The target is an HPF/RaiA family ribosome-associated protein from Betaproteobacteria.

Target sequence: MQIIFESRDSAATSMREMAIERVRFVLRRMADLVPRAKVQFSDVNGPRGGVDKRCQVELTTPSAGTVVIASLAQDWRTALDRSLTRASRVLMRTVERHQKTKRGARLSRLPEPGGANEQS

Starting minibinder sequence: SMEEMYNLIMDGLPARGKEARRLGEEALQKLKDEASEFSEDDFEFLASIFQDFIEDDQEDLDEAAQ

Co-folded model of the target and the binder:
Amino acid sequence: MQIIFESRDSAATSMREMAIERVRFVLRRMADLVPRAKVQFSDVNGPRGGVDKRCQVELTTPSAGTVVIASLAQDWRTALDRSLTRASRVLMRTVERHQKTKRGARLSRLPEPGGANEQS
Amino acid sequence: SMEEMYNLIMDGLPARGKEARRLGEEALQKLKDEASEFSEDDFEFLASIFQDFIEDDQEDLDEAAQ
């Protein structure tokens, strides 16, 4: 899984290592589904806003397309965690939707379609 | 551990409504019961995740998964 960190605000640059750690943790059981995750920090209200730290999370998936979630919070960590959690939930809802509409009509000879997450 | 707490909601990531709320409430309660085992940062992280399930307010989710 490739993790891309971008920050439009120099104050958020110090969050790189924390952001990468959080992405790896949250997505650790989904890493096979997400070859690329991008985190982008920006400050929408400048230095004196209240809830003004924005984190956008973009999860690129070959099976579910691209999931993009952005959240605002008073600090970078909270904005990141909120966006990561919401993006993970959207991803898994999309995966579940595909599995529920799947293969019932498709005559698959595989024992369990979509179990185990094994690609090879 | 962090992994054990996160796993409480792992199977429920796609859940909505009352199911998501139930999962979040159970996980948050367990986190509180074991709070002394976690740093402040880890506790806040997990609590934030579980609170998001309790609120289940994911309006504007992008379904444009291509």

All structures and outcomes here are computed rather than measured, with each swap's effect inferred from the predicted interface.

Should Ala20→Ser, at a binder residue in helix 2 that only grazes the target's Arg89, go into affinity maturation? It is optional, since predicted binding seems unaffected, and the starting design stays. The new hydroxyl hydrogen-bonds to Arg89, but the pose shifts and the binder's Asp52 loses its salt bridge to that arginine, so the changes may cancel.

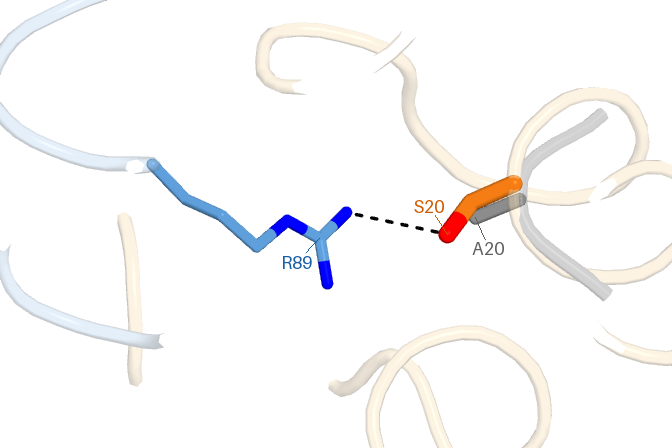
Ala20→Ser beside the target's Arg89, with the old side chain in gray, the new one in orange and the target in blue. In every panel, a dashed line is a polar contact in that particular model; only those that persist from model to model count as bonds in the text.

The binder's Asp56, in helix 3, forms salt bridges with the target's Arg89 and Arg93. Is Asp56→Glu likely to harm binding? No, it is predicted to be neutral, and is set aside. The longer acid pairs only with Arg89, which suggests that the bridge to Arg93 is dispensable.

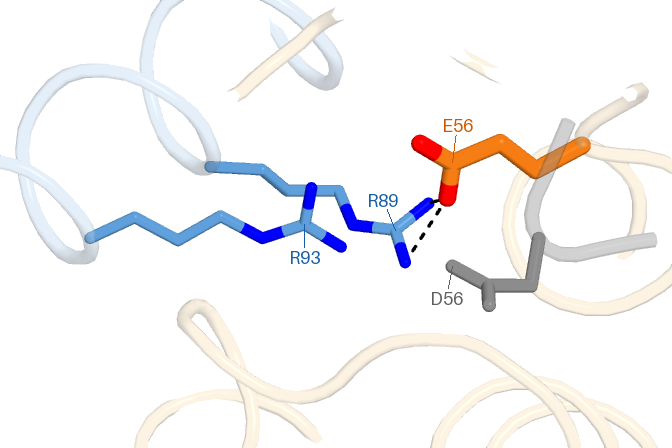
Asp56→Glu with the target's Arg89 and Arg93.

The binder's Ala15, in the loop after helix 1, hydrogen-bonds through its backbone to the target's Arg89 and Arg93, while Glu44 in helix 3 has no steady partner. Is the variant with Ala15→Ile and Glu44→Asp worth pursuing? No, it is predicted to bind worse and is dropped. No reliable pose emerges. A bulky, branched isoleucine may disturb the loop, though neither swap is tested alone.

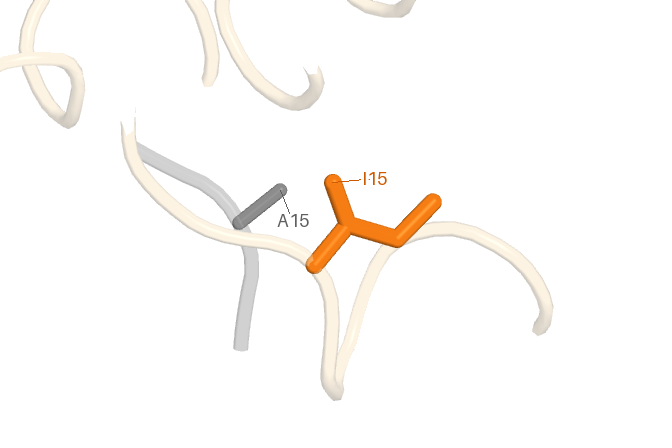
Ala15→Ile, with no target residue near enough to draw.

Should Asn7→Tyr, which replaces a helix 1 residue hydrogen-bonded to the target's Arg29, be considered a gain-of-binding variant? No, its computed effect is neutral, so Asn7 stays. The tyrosine rests against Arg29, and that packing plausibly makes up for the hydrogen bond.

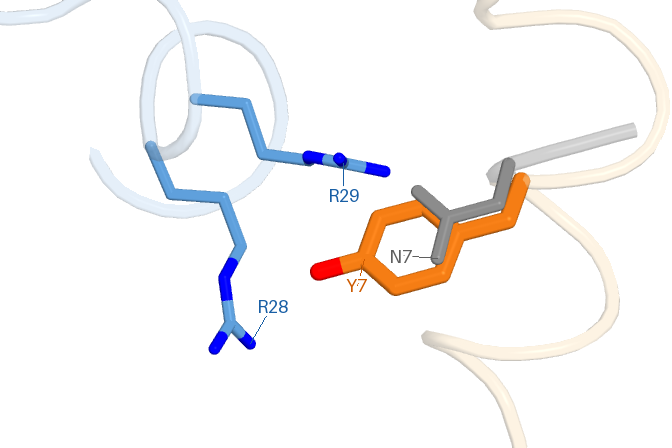
Asn7→Tyr with the target's Arg28 and Arg29.

The binder's Ala20 brushes the target's Arg89. In helix 3, Gln58 lies against the same arginine, and Asp62 skims the target's Val68 and Val90. Where does the variant with Ala20→Glu, Gln58→Leu and Asp62→Lys land relative to the best design so far? Far below it in the prediction, and it is discarded. The binder can no longer be placed with confidence. Losing a polar group and adding a positive charge near the target's arginines could both hurt, but no single swap can be blamed.

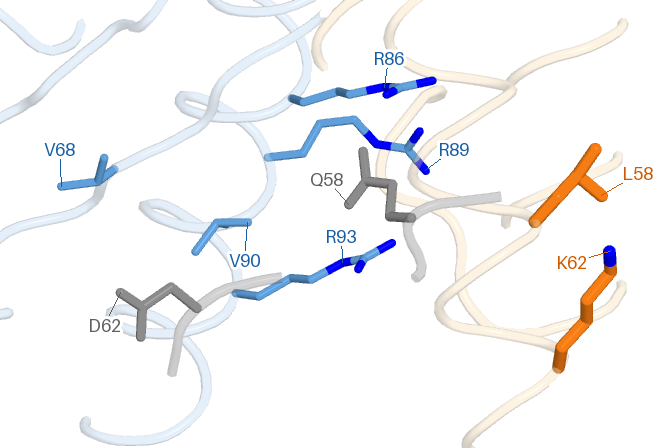
Gln58→Leu and Asp62→Lys laid onto the earlier design's pose, with the target's Val68, Arg86, Arg89, Val90 and Arg93.

In helix 1, the binder's Glu3 leans on the target's Arg28 and forms a salt bridge with it, while Glu44 makes no lasting contact. Is the variant with Glu3→Met and Glu44→Gln a downgrade? No, it is modelled as a lateral move and is not kept. Met3 lies against the target's Phe25 and Arg28, and Gln44 stays free. Nonpolar contact may stand in for the lost charge pair.

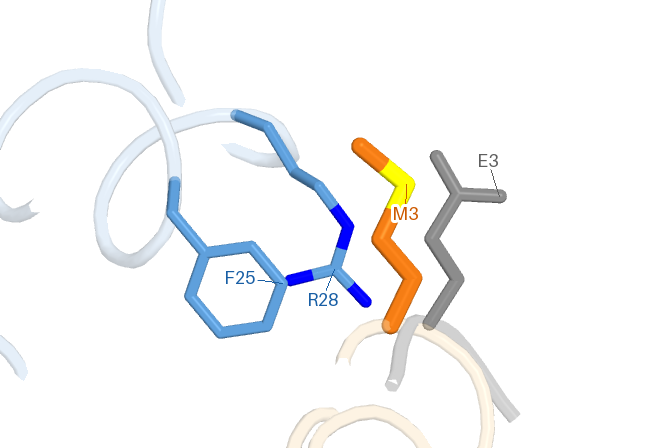
Glu3→Met with the target's Phe25 and Arg28.

Should Ala65→Gly, near the end of helix 3 where the binder touches the target's Ala64, go into affinity maturation? It is optional, as computed binding hardly moves, and Ala65 remains. Glycine makes no steady contact, so the methyl group probably contributes little.

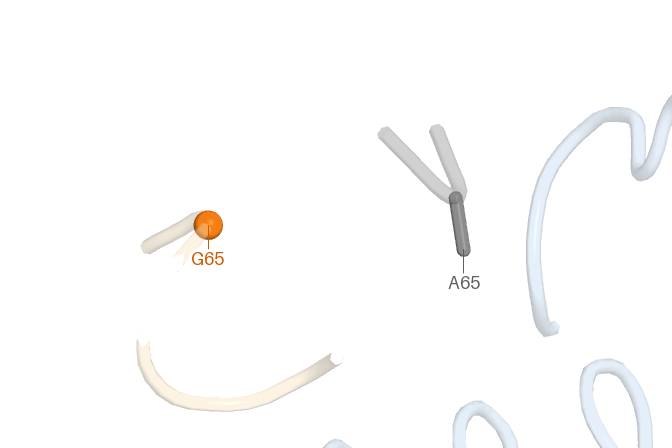
Ala65→Gly, with the old binder laid onto the new pose and no target residue in drawing range.

Is Glu63→Tyr, at a helix 3 position with no steady target contact, likely to be harmful? No, it is expected to be neutral, and is left out. The tyrosine finds no lasting partner either, which may explain why trading a charge for a ring matters so little.

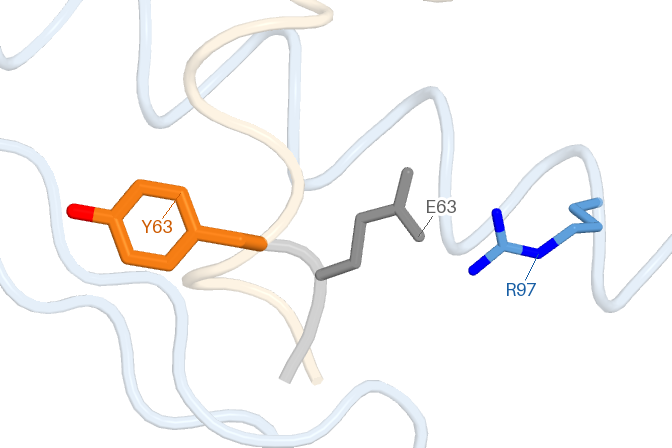
Glu63→Tyr with the target's Arg97.

The binder's Leu13, in helix 1, sits against the target's Arg89 and Met92, and Phe53 in helix 3 also meets Arg89. Is the variant with Leu13→Trp and Phe53→Arg worth pursuing? Not for binding, which is predicted to be about the same, so neither swap is kept. Trp13 retains both partners and adds the target's Ser88, Arg53 has no steady contact, and the pose shifts. A gain at one position could be masking a loss at the other.

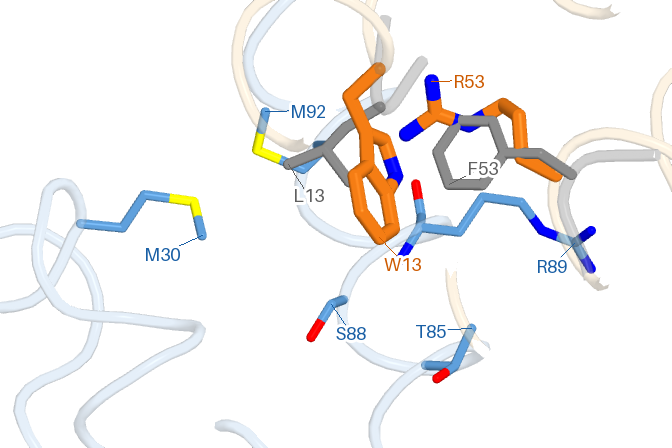
Leu13→Trp and Phe53→Arg with the target's Met30, Thr85, Ser88, Arg89 and Met92.

The binder's loop residue Pro14 nestles against the target's Met92, Arg93 and Glu96, and its backbone hydrogen-bonds to Arg93. Should Pro14→Met count as a gain-of-binding variant? No, a large loss of binding is predicted, and Pro14 stays. There is no trustworthy pose to inspect. Proline restricts the backbone, so it may hold the loop in a shape that flexible methionine cannot maintain.

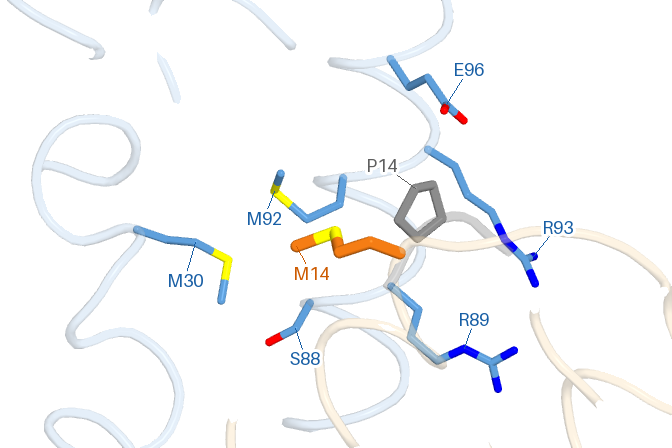
Pro14→Met laid onto the earlier design's pose, with target residues including Met92, Arg93 and Glu96.

Where does Glu63→His, again replacing a binder glutamate with no steady partner, land relative to the best design so far? On par in the prediction, so it is not adopted. Histidine, like tyrosine, forms no stable contact, consistent with a position outside the working interface.

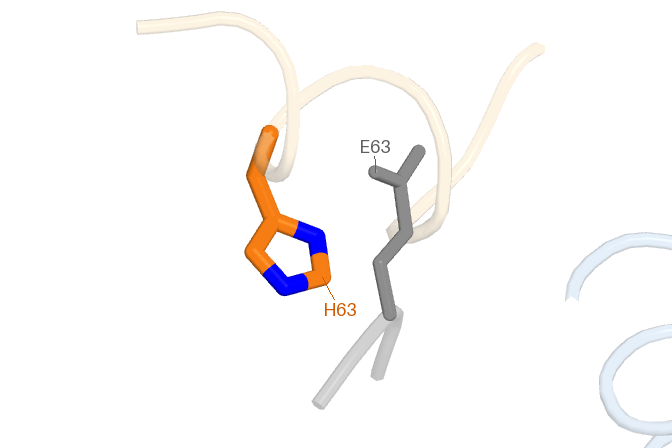
Glu63→His, with the old binder laid onto the new pose and no target residue close enough to show.

Early in helix 3, the binder's Asp41 lies against the target's Arg77 in a salt bridge. Should Asp41→Glu be considered a downgrade? No, it is computed to be essentially a lateral move, and Asp41 stays. Glu41 gives up Arg77 and only brushes the target's Arg22, so the original bridge seems to matter little.

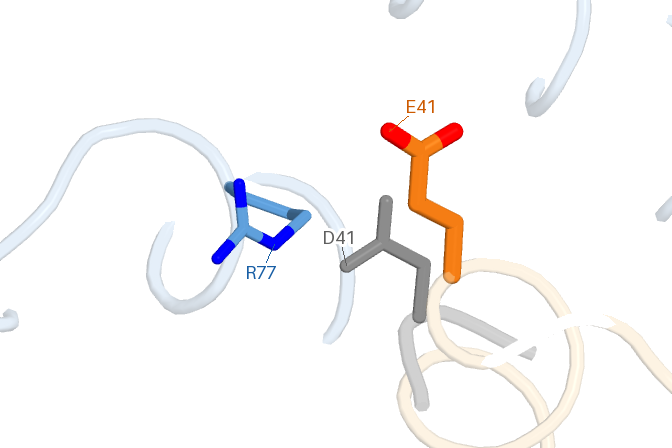
Asp41→Glu with the target's Arg77.

Should Phe53→Ile, which removes the binder ring resting on the target's Arg89, go into affinity maturation? Yes, it seems to boost predicted binding, and this becomes the best design so far. Ile53 scarcely reaches Arg89, but the pose shifts. The binder's Tyr6 now lies against the target's Arg28 and Arg29 and hydrogen-bonds to the Arg29 backbone, while some contacts of the binder's Glu3, Pro14 and Asp41 lapse. The benefit may come from reseating helix 1 more than from anything isoleucine touches.

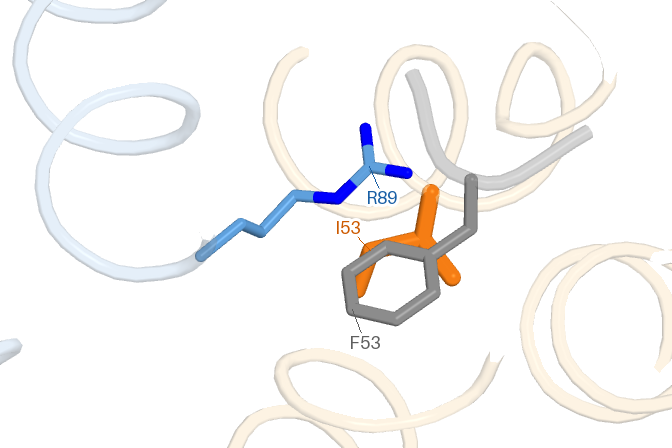
Phe53→Ile with the target's Arg89.

Along helix 3, the binder's Ser48 touches the target's Asp81, and Asp60 has no steady partner. The binder's Asp52 rests on the target's Thr85, forms salt bridges with Arg86 and Arg89, and hydrogen-bonds to Arg89 through its backbone. Is combining Ser48→Asn, Asp52→Thr and Asp60→Glu likely to be harmful? No, it is predicted to be beneficial, and all three swaps join the best design so far.

Asn48 meets the target's Thr78 and Asp81, hydrogen-bonding to the latter. Thr52 sits against the target's Arg82 and Thr85, and Glu60 forms a salt bridge with the target's Arg93. The binder's Asp57 also pairs with Arg89. Longer reach at positions 48 and 60 may outweigh the bridges lost at 52, although the contributions cannot be separated.

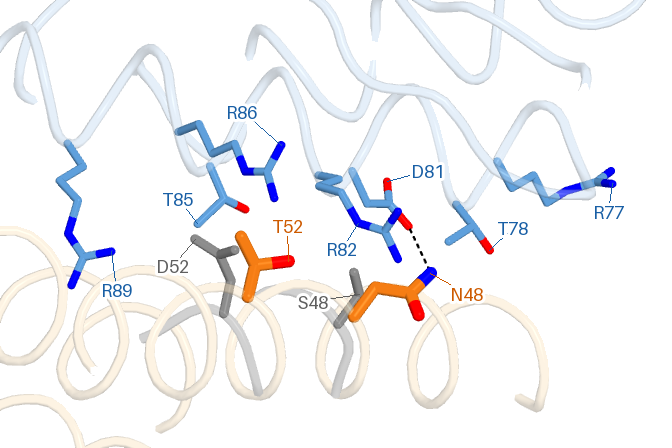
Asp52→Thr and Ser48→Asn with target residues including Thr78, Asp81, Arg82, Thr85, Arg86 and Arg89.

The binder's Leu13 now fits against the target's Ser88, Arg89 and Met92. Is the Leu13→Ala variant worth pursuing? No, it is expected to bind worse, so leucine stays. Ala13 merely grazes the target's Glu96, and the binder's Tyr6 loses its hold on Arg28 and Arg29. Since tryptophan is tolerated in an earlier pair of swaps, this position probably needs bulk to seat helix 1.

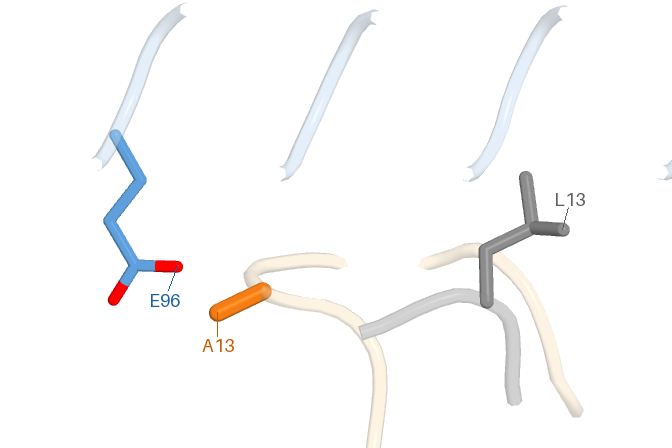
Leu13→Ala with the target's Glu96, the old binder laid onto the new pose.

The binder's Glu3 forms a salt bridge with the target's Arg28, and the backbone of Ile53 hydrogen-bonds to the target's Arg89. Should Glu3→Lys with Ile53→Phe be considered a gain-of-binding variant? Yes, it gains predicted binding and becomes the best design so far. Lys3 has no steady contact, while the restored Phe53 covers the target's Thr85 and Arg89. The binder's Gln58 gains a hydrogen bond to the target's Arg93 and Glu60 a bridge to Arg86, as Asp57 lets go of Arg89.

Isoleucine outranks phenylalanine in the starting background, so the preference at 53 may depend on the altered helix 3 around it. Alternatively, Lys3 may supply the gain indirectly.

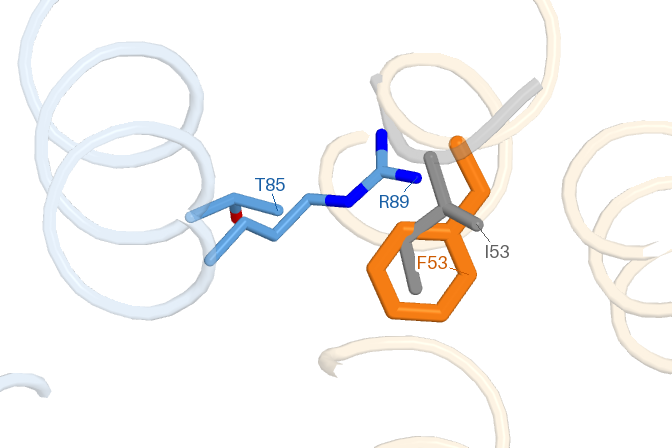
Ile53→Phe with the target's Thr85 and Arg89.

The backbone of the binder's Ala65 now hydrogen-bonds to the target's Thr94. Where does Ala65→Arg land relative to the best design so far? Level with it, by prediction, and it is not carried forward. Arg65 lies against the target's Val90 while the binder's Glu60 loses its bridge to Arg86, possibly an even trade.

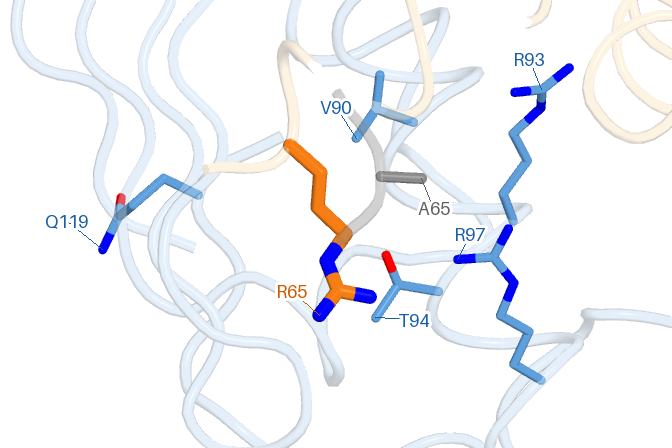
Ala65→Arg with the target's Val90, Arg93, Thr94, Arg97 and Gln119.

On the binder, Asp11 in helix 1 has no steady partner, Ala64 skims the target's Ile69 and Val90, and Ala65 has its backbone bond to the target's Thr94. Is the variant with Asp11→Lys, Ala64→Phe and Ala65→Phe a downgrade? No, it is predicted to be a sideways step, and is set aside. None of the new side chains settles on the target, suggesting that the end of helix 3 finds no pocket for a ring.

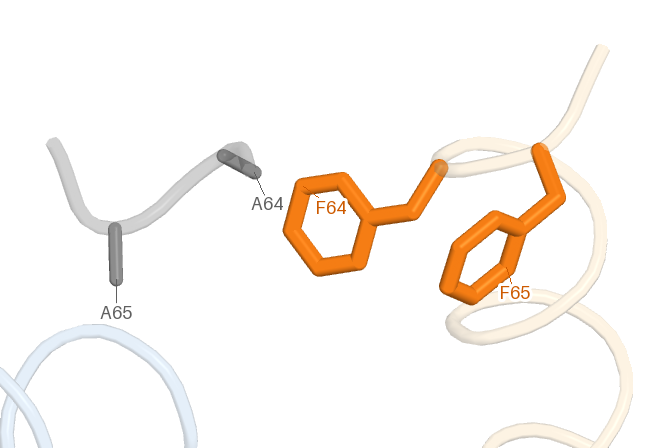
Ala64→Phe and Ala65→Phe, with the old binder laid onto the new pose and no target residue near enough to draw.

Should Asp57→Gly, at a helix 3 residue currently without a steady target contact, go into affinity maturation? Yes, it seems to boost computed binding, and it is kept. Gly57 has no lasting contact either, but the pose shifts. The binder's Met10 and Leu13 reach the target's Met92, and Pro14 reaches Glu96, while the binder's Gln58, Glu60 and Leu61 give up contacts with target arginines. Glycine may loosen helix 3 and let the binder resettle, though contacts at position 57 do not explain the gain.

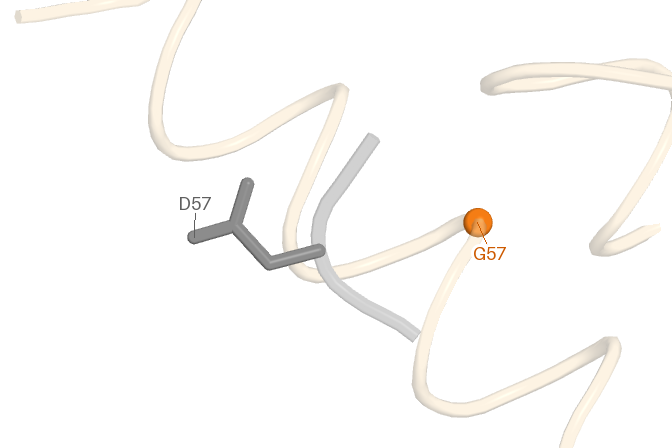
Asp57→Gly, with the old binder laid onto the new pose and no target residue in drawing range.

The best design overall carries Glu3→Lys, Ser48→Asn, Asp52→Thr, Asp57→Gly and Asp60→Glu, with position 53 back at phenylalanine. It ranks far above the start in predicted binding, and its interface is modelled with confidence.

Its sequence: SMKEMYNLIMDGLPARGKEARRLGEEALQKLKDEASEFSEDDFEFLANIFQTFIEDGQEELDEAAQ

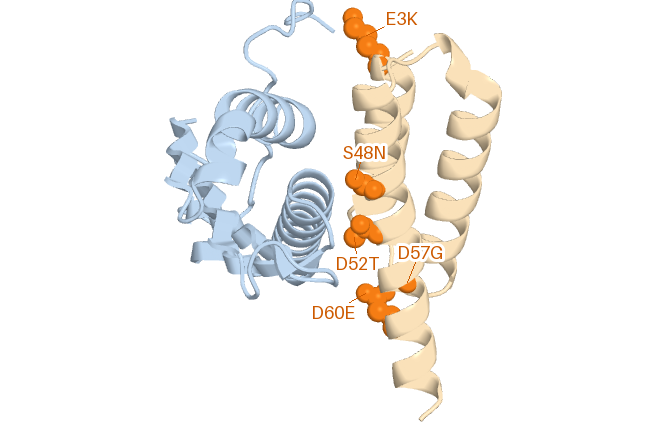
The whole final complex, with the target pale blue, the binder pale orange and the side chains that differ from the start as orange spheres.

Against this target, the predictions favor a binder that combines hydrophobic packing with acids facing the arginines. On helix 1, Met2, Tyr6 and Met10 cover the target's stretch from Phe25 to Met30, helped by Phe45 from helix 3, and Tyr6 also hydrogen-bonds to the target's backbone. These four are never varied, so their importance is inferred from contacts alone. The evidence is more direct for a bulky hydrophobic residue at binder position 13 and proline at 14, both against the target's Met92. Alanine at 15 is the cautious choice where the loop backbone meets the target's Arg89 and Arg93.

On helix 3, the predictions favor, as a group, asparagine at 48 against the target's Thr78 and Asp81, threonine at 52 against Thr85, and glutamate at 60, which joins an acid at 56 in engaging Arg86, Arg89 and Arg93. Binder position 53 does best with a hydrophobic side chain, whose identity may depend on context, and glycine is preferred to aspartate at 57 in the background tested.

The predictions argue against shrinking the binder's Leu13 or replacing Pro14 with methionine. They also disfavor Ala15→Ile with Glu44→Asp, and Ala20→Glu with Gln58→Leu and Asp62→Lys. The swaps tried at binder positions 7, 41 and 63 to 65 make little predicted difference.